Comparing antibody variants against a DUF4406 domain-containing protein

The surface our binder covers on this DUF4406 domain-containing protein includes an acidic loop with accessible backbone, a helix carrying polar and charged side chains, and a neighbouring hydrophobic patch. The binder is an antibody Fv. Its heavy and light chain residues are marked HC and LC, unmarked residues belong to the target, and numbering is sequential along each chain. Every structure and binding outcome here comes from computation rather than experiment.

The target sequence is: MKKAMLSQPMAGKTDEEIVATREKAIKVLEEKGYEVVNTLFTDEWYSTDAMKERGVVQIPLCFLAKSLENMSLCHAAYFCKGWENARGCKIEHDAAVAYGLDIIYEEA

The starting design is: VH: QVQLQQWGAGLLKPSETLSLTCAVYGGSDGNYADSWIRQPPGKGLEWIGEILYIGNKRYNPSLKSRVTMSVDTSKNQFSLKVSSVTAADTAVYFCARDDFRNLEDEVWGKGTTVTVSS VL: QSVLTQPPSASGTPGQRVSISCSGSSSNIGRRKVWWYQQLPGTAPKLLIFNSNKRPSGVPDRFSGSKSGTSASLAISGLRSEDEADYYCAAFDTSLNASVFGTGTKVTVL

This is the structural model for those sequences.
């Protein structure tokens, strides 16, 4: 089973918007035969206490590092609308291009 | 240096929604976690939840069904909503900010007294 | 019951050493660092100890923290009248996926 990761802008979005965008992207990826790698970092390792304990200073970099690790499991990366204006998404896009992942863009 | 200012309605009727806002003044570079804590009269501290600058959230499981937290990064503010309040929600509500660049610089607001009438 | 249990009170005379326990479990203190807060009457809590045994700048060195197994301790040596306050431990609990405060200890200076 091929895997895909999801890159979605979070800034300025409501929880409902984030969930709706994510659900739409998952449906598209599953229809294309991909298993979606979980991009929600809710486990204990990303609790504030766990991050503090291991000395995290740059929170967005900590989460970006996990996204890049998830990308290493994937054949494809899906980029939601607005990714061009989100710092983390742009870095993920550069990595996906540089390392030859299949790239899928939201809609059209 | 960093200061927290908090506000919101202080007197509510049962079943209403509590809404509090905390504004942060002074240096901020996005490497922080924000929390809400409450203290019923004469009782101890109860952690309500936390929200990261990037939007990730955790809630006290006993309150999770009624609690919503949000951030407004353009105003350097974060907010708490507690729905369907009862007299048990009467407390002083504190906001706090943890700075991941310097853990000893945790800062608390002065508290907002919320009373839910019987 | 309470996840982090503290004695409800502790007392001493000026100059004495007072210790406050914080009893937890393998899902919290056994896995994660402990935080201690001082709450003077009518005020917001203030960070007193972070990472189990570190003092913020400005906290006197007569305050110290330690942990062993699933329990933590805050010690106040050279007790002073201004130390009369409520003290809370706090830790993340992995089973709850949430932070928890201890039950609180009122310290009285006699």
């Amino acid at each position: 089973m091929k895997k895909a990761m999801l890159s979605q802008p979070m800034a300025g979005k409501t929880d409902e918007e984030i969930v709706a965008t994510r659900e739409k992207a998952i449906k598209v990826l599953e229809e294309k035969g991909y298993e979606v790698v979980n991009t929600l970092f809710t486990d204990e390792w990303y609790s504030t206490d766990a991050m503090k304990e291991r000395g995290v200073v740059q929170i967005p970099l900590c989460f970006l590092a996990k996204s890049l690790e998830n990308m290493s499991l994937c054949h494809a990366a899906y980029f939601c609308k607005g990714w061009e204006n989100a710092r983390g998404c742009k870095i993920e896009h550069d990595a996906a291009v540089a390392y030859g992942l299949d790239i899928i863009y939201e809609e059209a | 240096q960093v200061q927290l200012q908090q506000w919101g309605a202080g007197l509510l009727k049962p079943s209403e929604t509590l809404s509090l806002t905390c504004a942060v003044y002074g240096g901020s570079d996005g490497n922080y976690a924000d929390s809400w804590i409450r203290q019923p009269p004469g009782k101890g501290l109860e952690w309500i939840g936390e929200i990261l600058y990037i939007g990730n959230k955790r809630y006290n499981p006993s309150l999770k069904s009624r609690v919503t937290m949000s951030v407004d990064t353009s105003k350097n503010q974060f907010s708490l909503k507690v729905s369907s309040v009862t007299a048990a929600d009467t407390a002083v509500y504190f906001c706090a900010r943890d700075d991941f660049r310097n853990l000893e610089d945790e800062v608390w607001g002065k508290g907002t007294t919320v009373t839910v009438s019987s | 019951q309470s996840v982090l249990t503290q004695p409800p009170s502790a007392s001493g005379t000026p100059g004495q050493r007072v210790s406050i326990s914080c009893s937890g479990s393998s899902s919290n203190i056994g896995r994660r660092k402990v935080w201690w807060y001082q709450q003077l009457p009518g005020t917001a809590p203030k960070l007193l100890i972070f990472n189990s045994n570190k003092r913020p700048s400005g906290v006197p060195d007569r305050f110290s923290g330690s942990k062993s197994g699933t329990s933590a301790s805050l010690a106040i040596s050279g007790l002073r009248s201004e130390d009369e306050a409520d003290y809370y431990c706090a830790a993340f609990d992995t089973s709850l996926n949430a932070s928890v405060f201890g039950t609180g200890t009122k310290v009285t200076v006699l």

Each trial is compared with the reference, the best design so far, beginning with this one.

Trial 1 swaps G to E at HC position 30 and L to V at HC position 52. Predicted binding is improved. In CDR-H1, the glycine only grazes P60, whereas the glutamate rests against it and forms a salt bridge with R87. In CDR-H2, the valine keeps the leucine's contacts with M51 and F63 and adds I59. Either the charge pair or the altered packing could be responsible, and both swaps enter the reference.

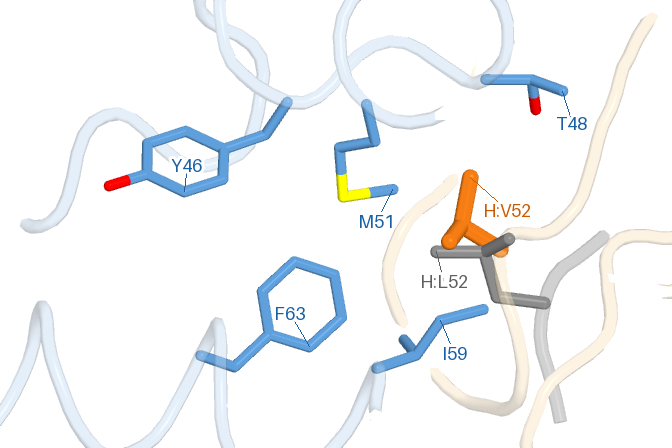
L to V at HC position 52 is shown near M51, I59 and F63, with the old side chain gray, the new one orange and target residues blue. Only one of the repeated predictions is pictured each time, with dashes for its possible hydrogen bonds; only those that persist from model to model count as bonds in the text.

Trial 2 swaps I to F at HC position 54, and predicted binding is unchanged. Both side chains lie against M10 and A11, so the larger ring appears to find nothing extra. The isoleucine stays.

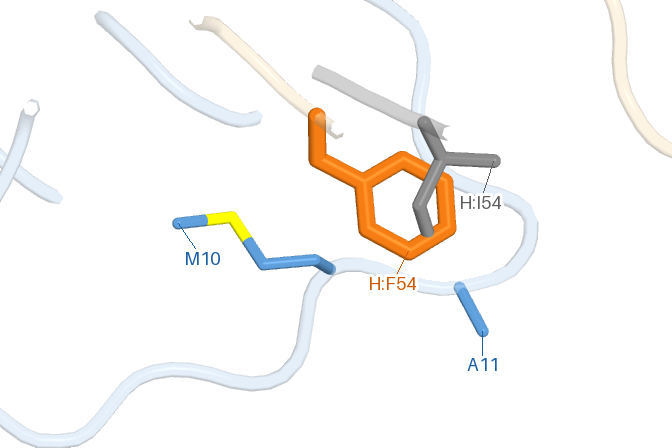
I to F at HC position 54 is shown beside M10 and A11.

Trial 3 combines V to A at HC position 52 with R to K at LC position 32. Predicted binding holds level. The alanine keeps F63 but gives up M51 and I59. The lysine, in CDR-L1, retains salt bridges to E44 and E53 and adds D49, while LC R31 loses its bridge to E44. Gains and losses may cancel, and neither swap is kept.

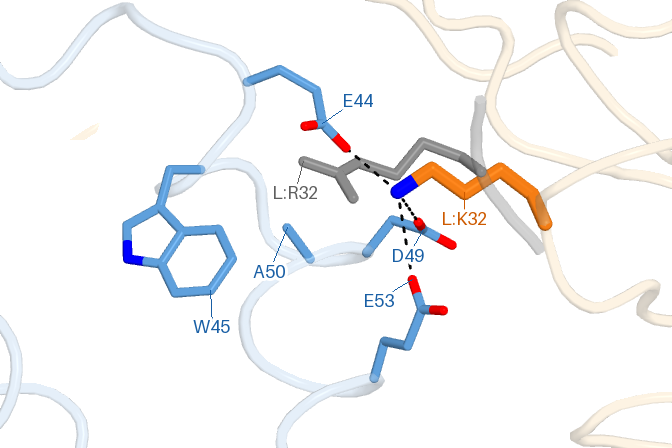
R to K at LC position 32 is shown with E44, D49 and E53.

Trial 4 makes V to P at HC position 52 and R to K at HC position 58, leaving predicted binding about the same. The proline trades the valine's hydrophobic contacts for a faint touch on T48. The arginine's hydrogen bonds to the backbone of F41, T42, D43 and Y46 give way to lysine salt bridges with E44 and D49. The binder also shifts on the target, making either swap hard to judge. The reference stands.

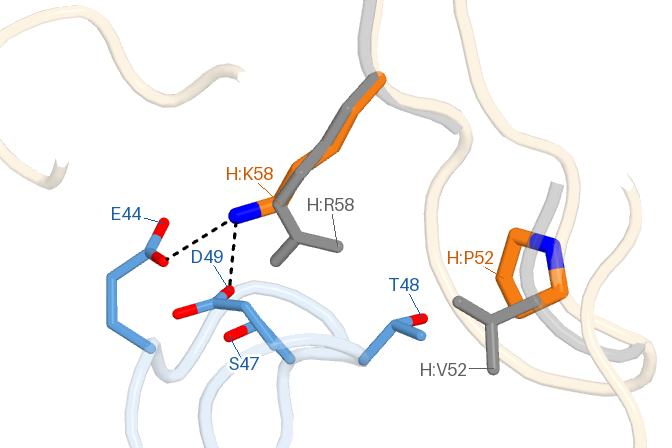
R to K at HC position 58 and V to P at HC position 52 appear near E44, T48 and D49, with the old binder laid onto the new pose.

Trial 5 swaps A to T at HC position 33. This improves predicted binding. The alanine simply sits against T48, while the threonine hydrogen bonds to it. Neighbours adjust too, with HC V52 reaching S47 and LC W35 bonding to D49. A small hydroxyl-bearing side chain seems well matched to this polar spot, and we carry it forward.

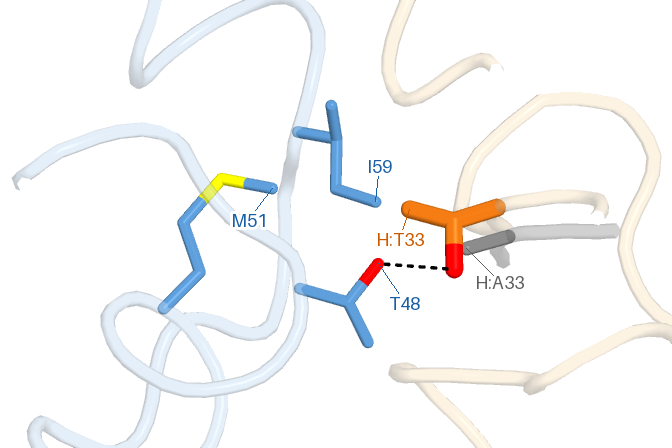
A to T at HC position 33 is shown with T48, M51 and I59.

Trial 6 pairs T to Y at HC position 33 with R to N at HC position 101. Predicted binding is reduced. The tyrosine spreads across S47, T48, M51 and I59 and bonds to the Y46 backbone, but the hydrogen bond to T48 disappears. In CDR-H3, the asparagine largely loses the arginine's contact with V57. The bulky ring may disturb its neighbours, though either swap could carry the cost. Both are dropped.

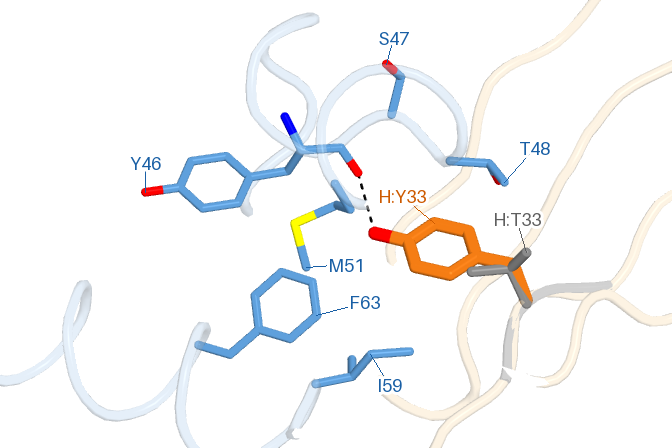
T to Y at HC position 33 is shown among Y46, S47, T48, M51 and I59.

Trial 7 brings Y to F at HC position 53 and G to E at HC position 55, with no real change in predicted binding. The phenylalanine holds P60 and F63 but loses I59. Where the glycine merely brushes L40, the glutamate meets M10 and L40 and pairs with R22. These added contacts bring no net benefit, and neither swap stays.

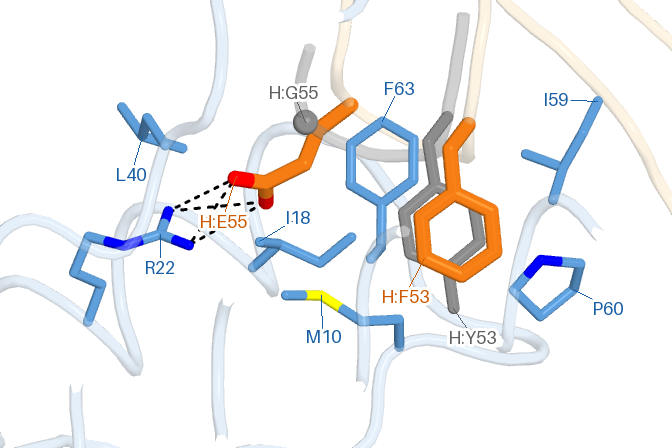
Y to F at HC position 53 and G to E at HC position 55 appear with M10, R22, L40, P60 and F63.

Trial 8 swaps Y to L at HC position 53 and A to N at LC position 91. Predicted binding is unchanged. The leucine retains I59 and F63 while losing P60, suggesting that a ring is not essential here. LC position 91 hardly reaches D49 with either residue. We keep the reference.

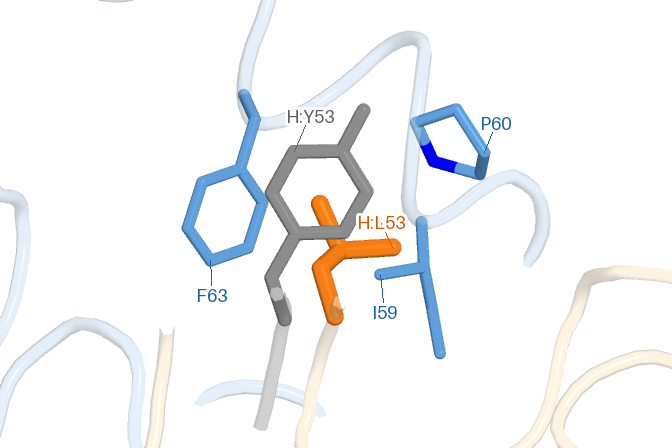
Y to L at HC position 53 is shown against I59, P60 and F63.

Trial 9 combines N to F at HC position 31 with R to K at HC position 58. Predicted binding is sharply reduced. The asparagine hydrogen bonds to Q58 and the I59 backbone, whereas the phenylalanine only leans on Q58 and P60. The lysine preserves the arginine's contacts with T42, D43 and S47. The lost hydrogen bonds are thus a plausible cause, although the swaps are not separated. Neither is kept.

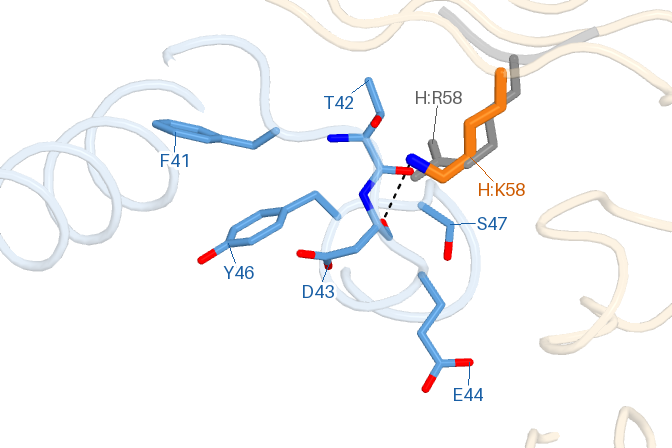
R to K at HC position 58 is shown beside T42, D43 and S47.

Trial 10 changes CDR-L3, with T to A at LC position 94 and N to H at LC position 97. Predicted binding stays level. The alanine mostly lets go of E44, while the histidine turns glancing contacts into packing against E44 and a hydrogen bond to the T42 backbone. One may offset the other, and the reference remains.

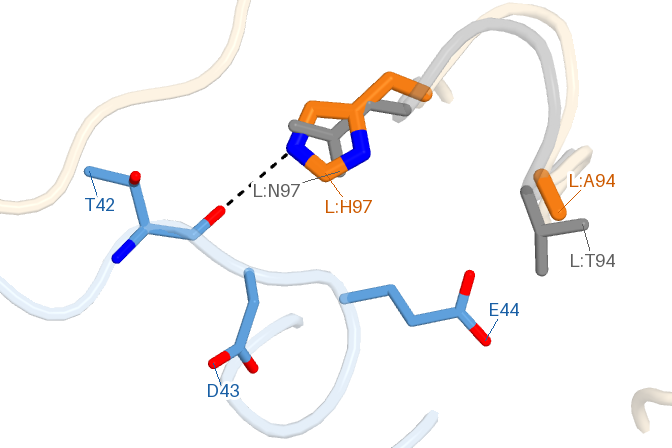
N to H at LC position 97 and T to A at LC position 94 appear with T42, D43 and E44.

Trial 11 makes I to F at HC position 54, now alongside HC T33. Predicted binding is again unchanged. The ring keeps M10 and exchanges I18 for A11, apparently an even hydrophobic trade, and is not adopted.

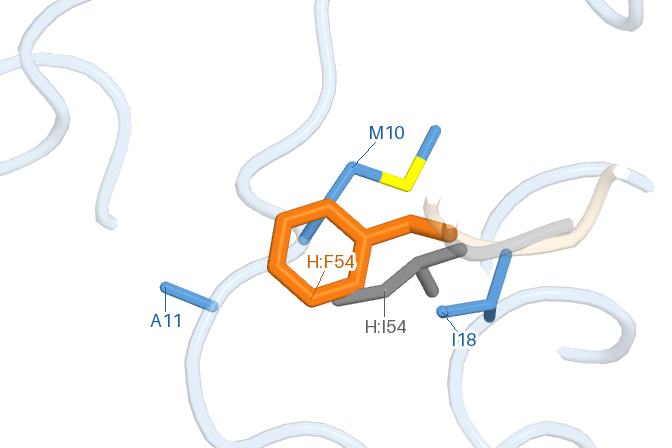
I to F at HC position 54 is shown with M10, A11 and I18.

Trial 12 swaps E to S at HC position 30 and R to K at HC position 58, which reduces predicted binding. The short, neutral serine loses the R87 salt bridge and most of the P60 contact, while the lysine keeps the arginine's partners. This suggests the glutamate matters, though a cost from lysine cannot be excluded. Both are discarded.

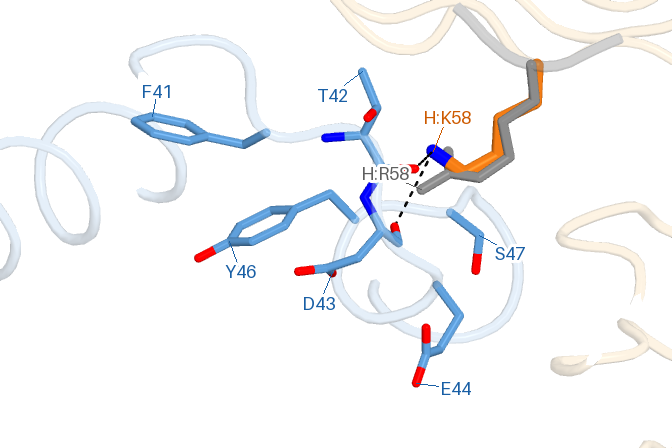
R to K at HC position 58 is shown near T42, D43, Y46 and S47.

Trial 13 joins T to S at HC position 33 with R to P at HC position 58. The reduction in predicted binding is large. The serine still hydrogen bonds to T48, but the proline makes no lasting target contact, giving up S47 and the bonds to the T42 and D43 backbone. Proline has no hydrogen bond donor, so it is the likelier cause. The reference stands.

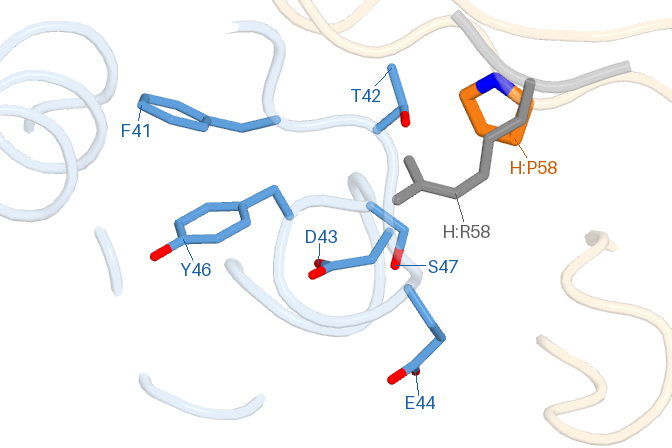
R to P at HC position 58 is shown with T42, D43 and S47.

Trial 14 swaps R to E at HC position 101 and K to A at LC position 33. Predicted binding holds steady. The glutamate only skims V57, where the arginine rests, and the alanine touches E53 as the lysine does. Neither positive charge looks essential, but the swaps are not retained.

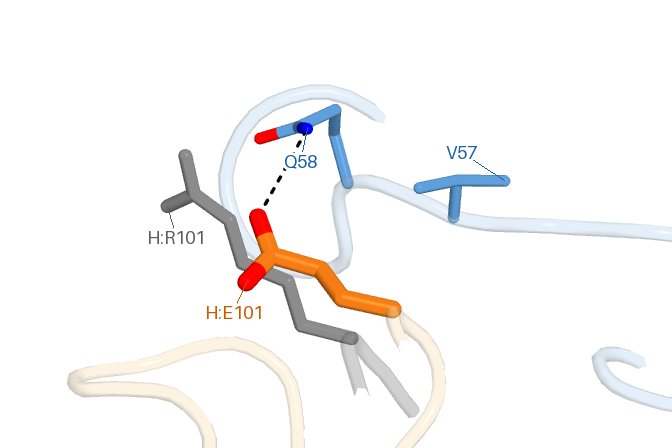
R to E at HC position 101 is shown near V57 and Q58.

Trial 15 makes D to Y at HC position 34 and N to L at LC position 51, and predicted binding is unchanged. Neither residue at HC position 34 engages the target consistently. In CDR-L2, a hydrogen bond to the K52 backbone is replaced by leucine packing against E53, seemingly a fair exchange. The pair is set aside.

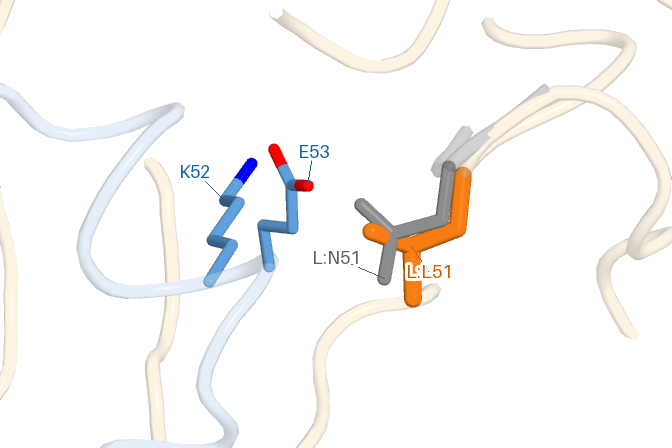
N to L at LC position 51 is shown beside K52 and E53.

Trial 16 pairs G to P at HC position 55 with N to L at LC position 51. Predicted binding is improved. The proline nestles against M10, I18 and L40, where the glycine scarcely reaches L40, and it may also stiffen the loop. Framework residue HC T73 gains a bond to the K13 backbone, while HC N31 loses its bond to Q58. The leucine makes the same exchange as in trial 15, which points to the proline without isolating it. Both join the reference.

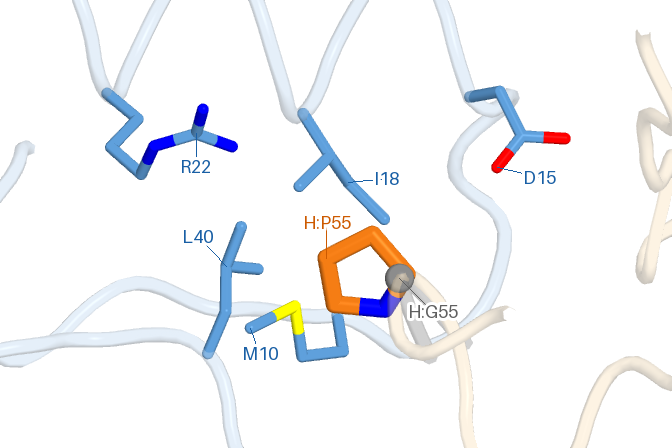
G to P at HC position 55 is shown with M10, I18 and L40.

Trial 17 swaps Y to F at HC position 53, leaving predicted binding unchanged. Both rings cover I59, P60 and F63, so the hydroxyl appears dispensable. The tyrosine stays.

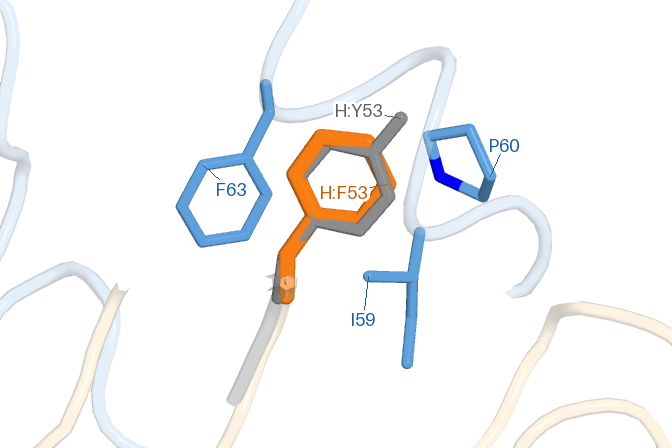
Y to F at HC position 53 is shown against I59, P60 and F63.

The best design overall comes from trial 16, carrying HC E30, HC T33, HC V52, HC P55 and LC L51. Its predicted binding is greatly improved over the start, and its interface is modelled with confidence.

Its sequence is: VH: QVQLQQWGAGLLKPSETLSLTCAVYGGSDENYTDSWIRQPPGKGLEWIGEIVYIPNKRYNPSLKSRVTMSVDTSKNQFSLKVSSVTAADTAVYFCARDDFRNLEDEVWGKGTTVTVSS VL: QSVLTQPPSASGTPGQRVSISCSGSSSNIGRRKVWWYQQLPGTAPKLLIFLSNKRPSGVPDRFSGSKSGTSASLAISGLRSEDEADYYCAAFDTSLNASVFGTGTKVTVL

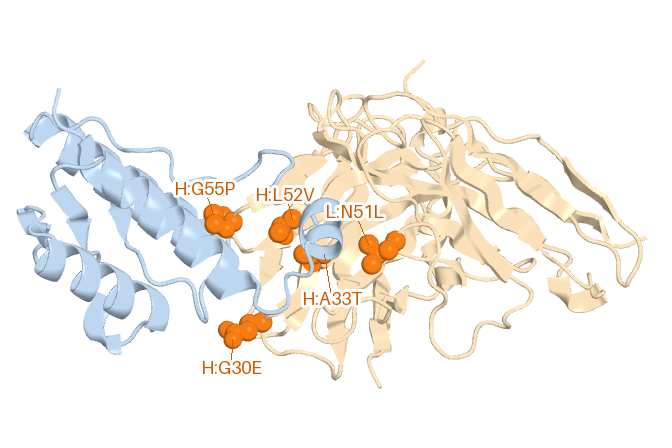
The whole final complex shows the target in pale blue, the binder in pale orange and side chains that differ from the start as orange spheres.

So what does this target want? The predictions favor a small hydrogen bonding side chain at HC position 33 facing T48, supported by HC E50, with asparagine at HC position 31 for the I59 backbone and a long donor such as HC R58 for the T42 and D43 backbone. They favor matched charges: HC E30 with R87, HC K57 with D15, HC D98 with K52, and LC R32 with E44 and E53. Hydrophobic side chains at HC positions 52, 53 and 100 cover the patch around M51, I59 and F63, and proline at HC position 55 suits M10, I18 and L40.

Extra bulk at HC position 54 brings no predicted gain. Judging from paired swaps, the predictions argue against large aromatics at HC positions 31 and 33, serine at HC position 30 and proline at HC position 58, each of which removes a specific polar contact.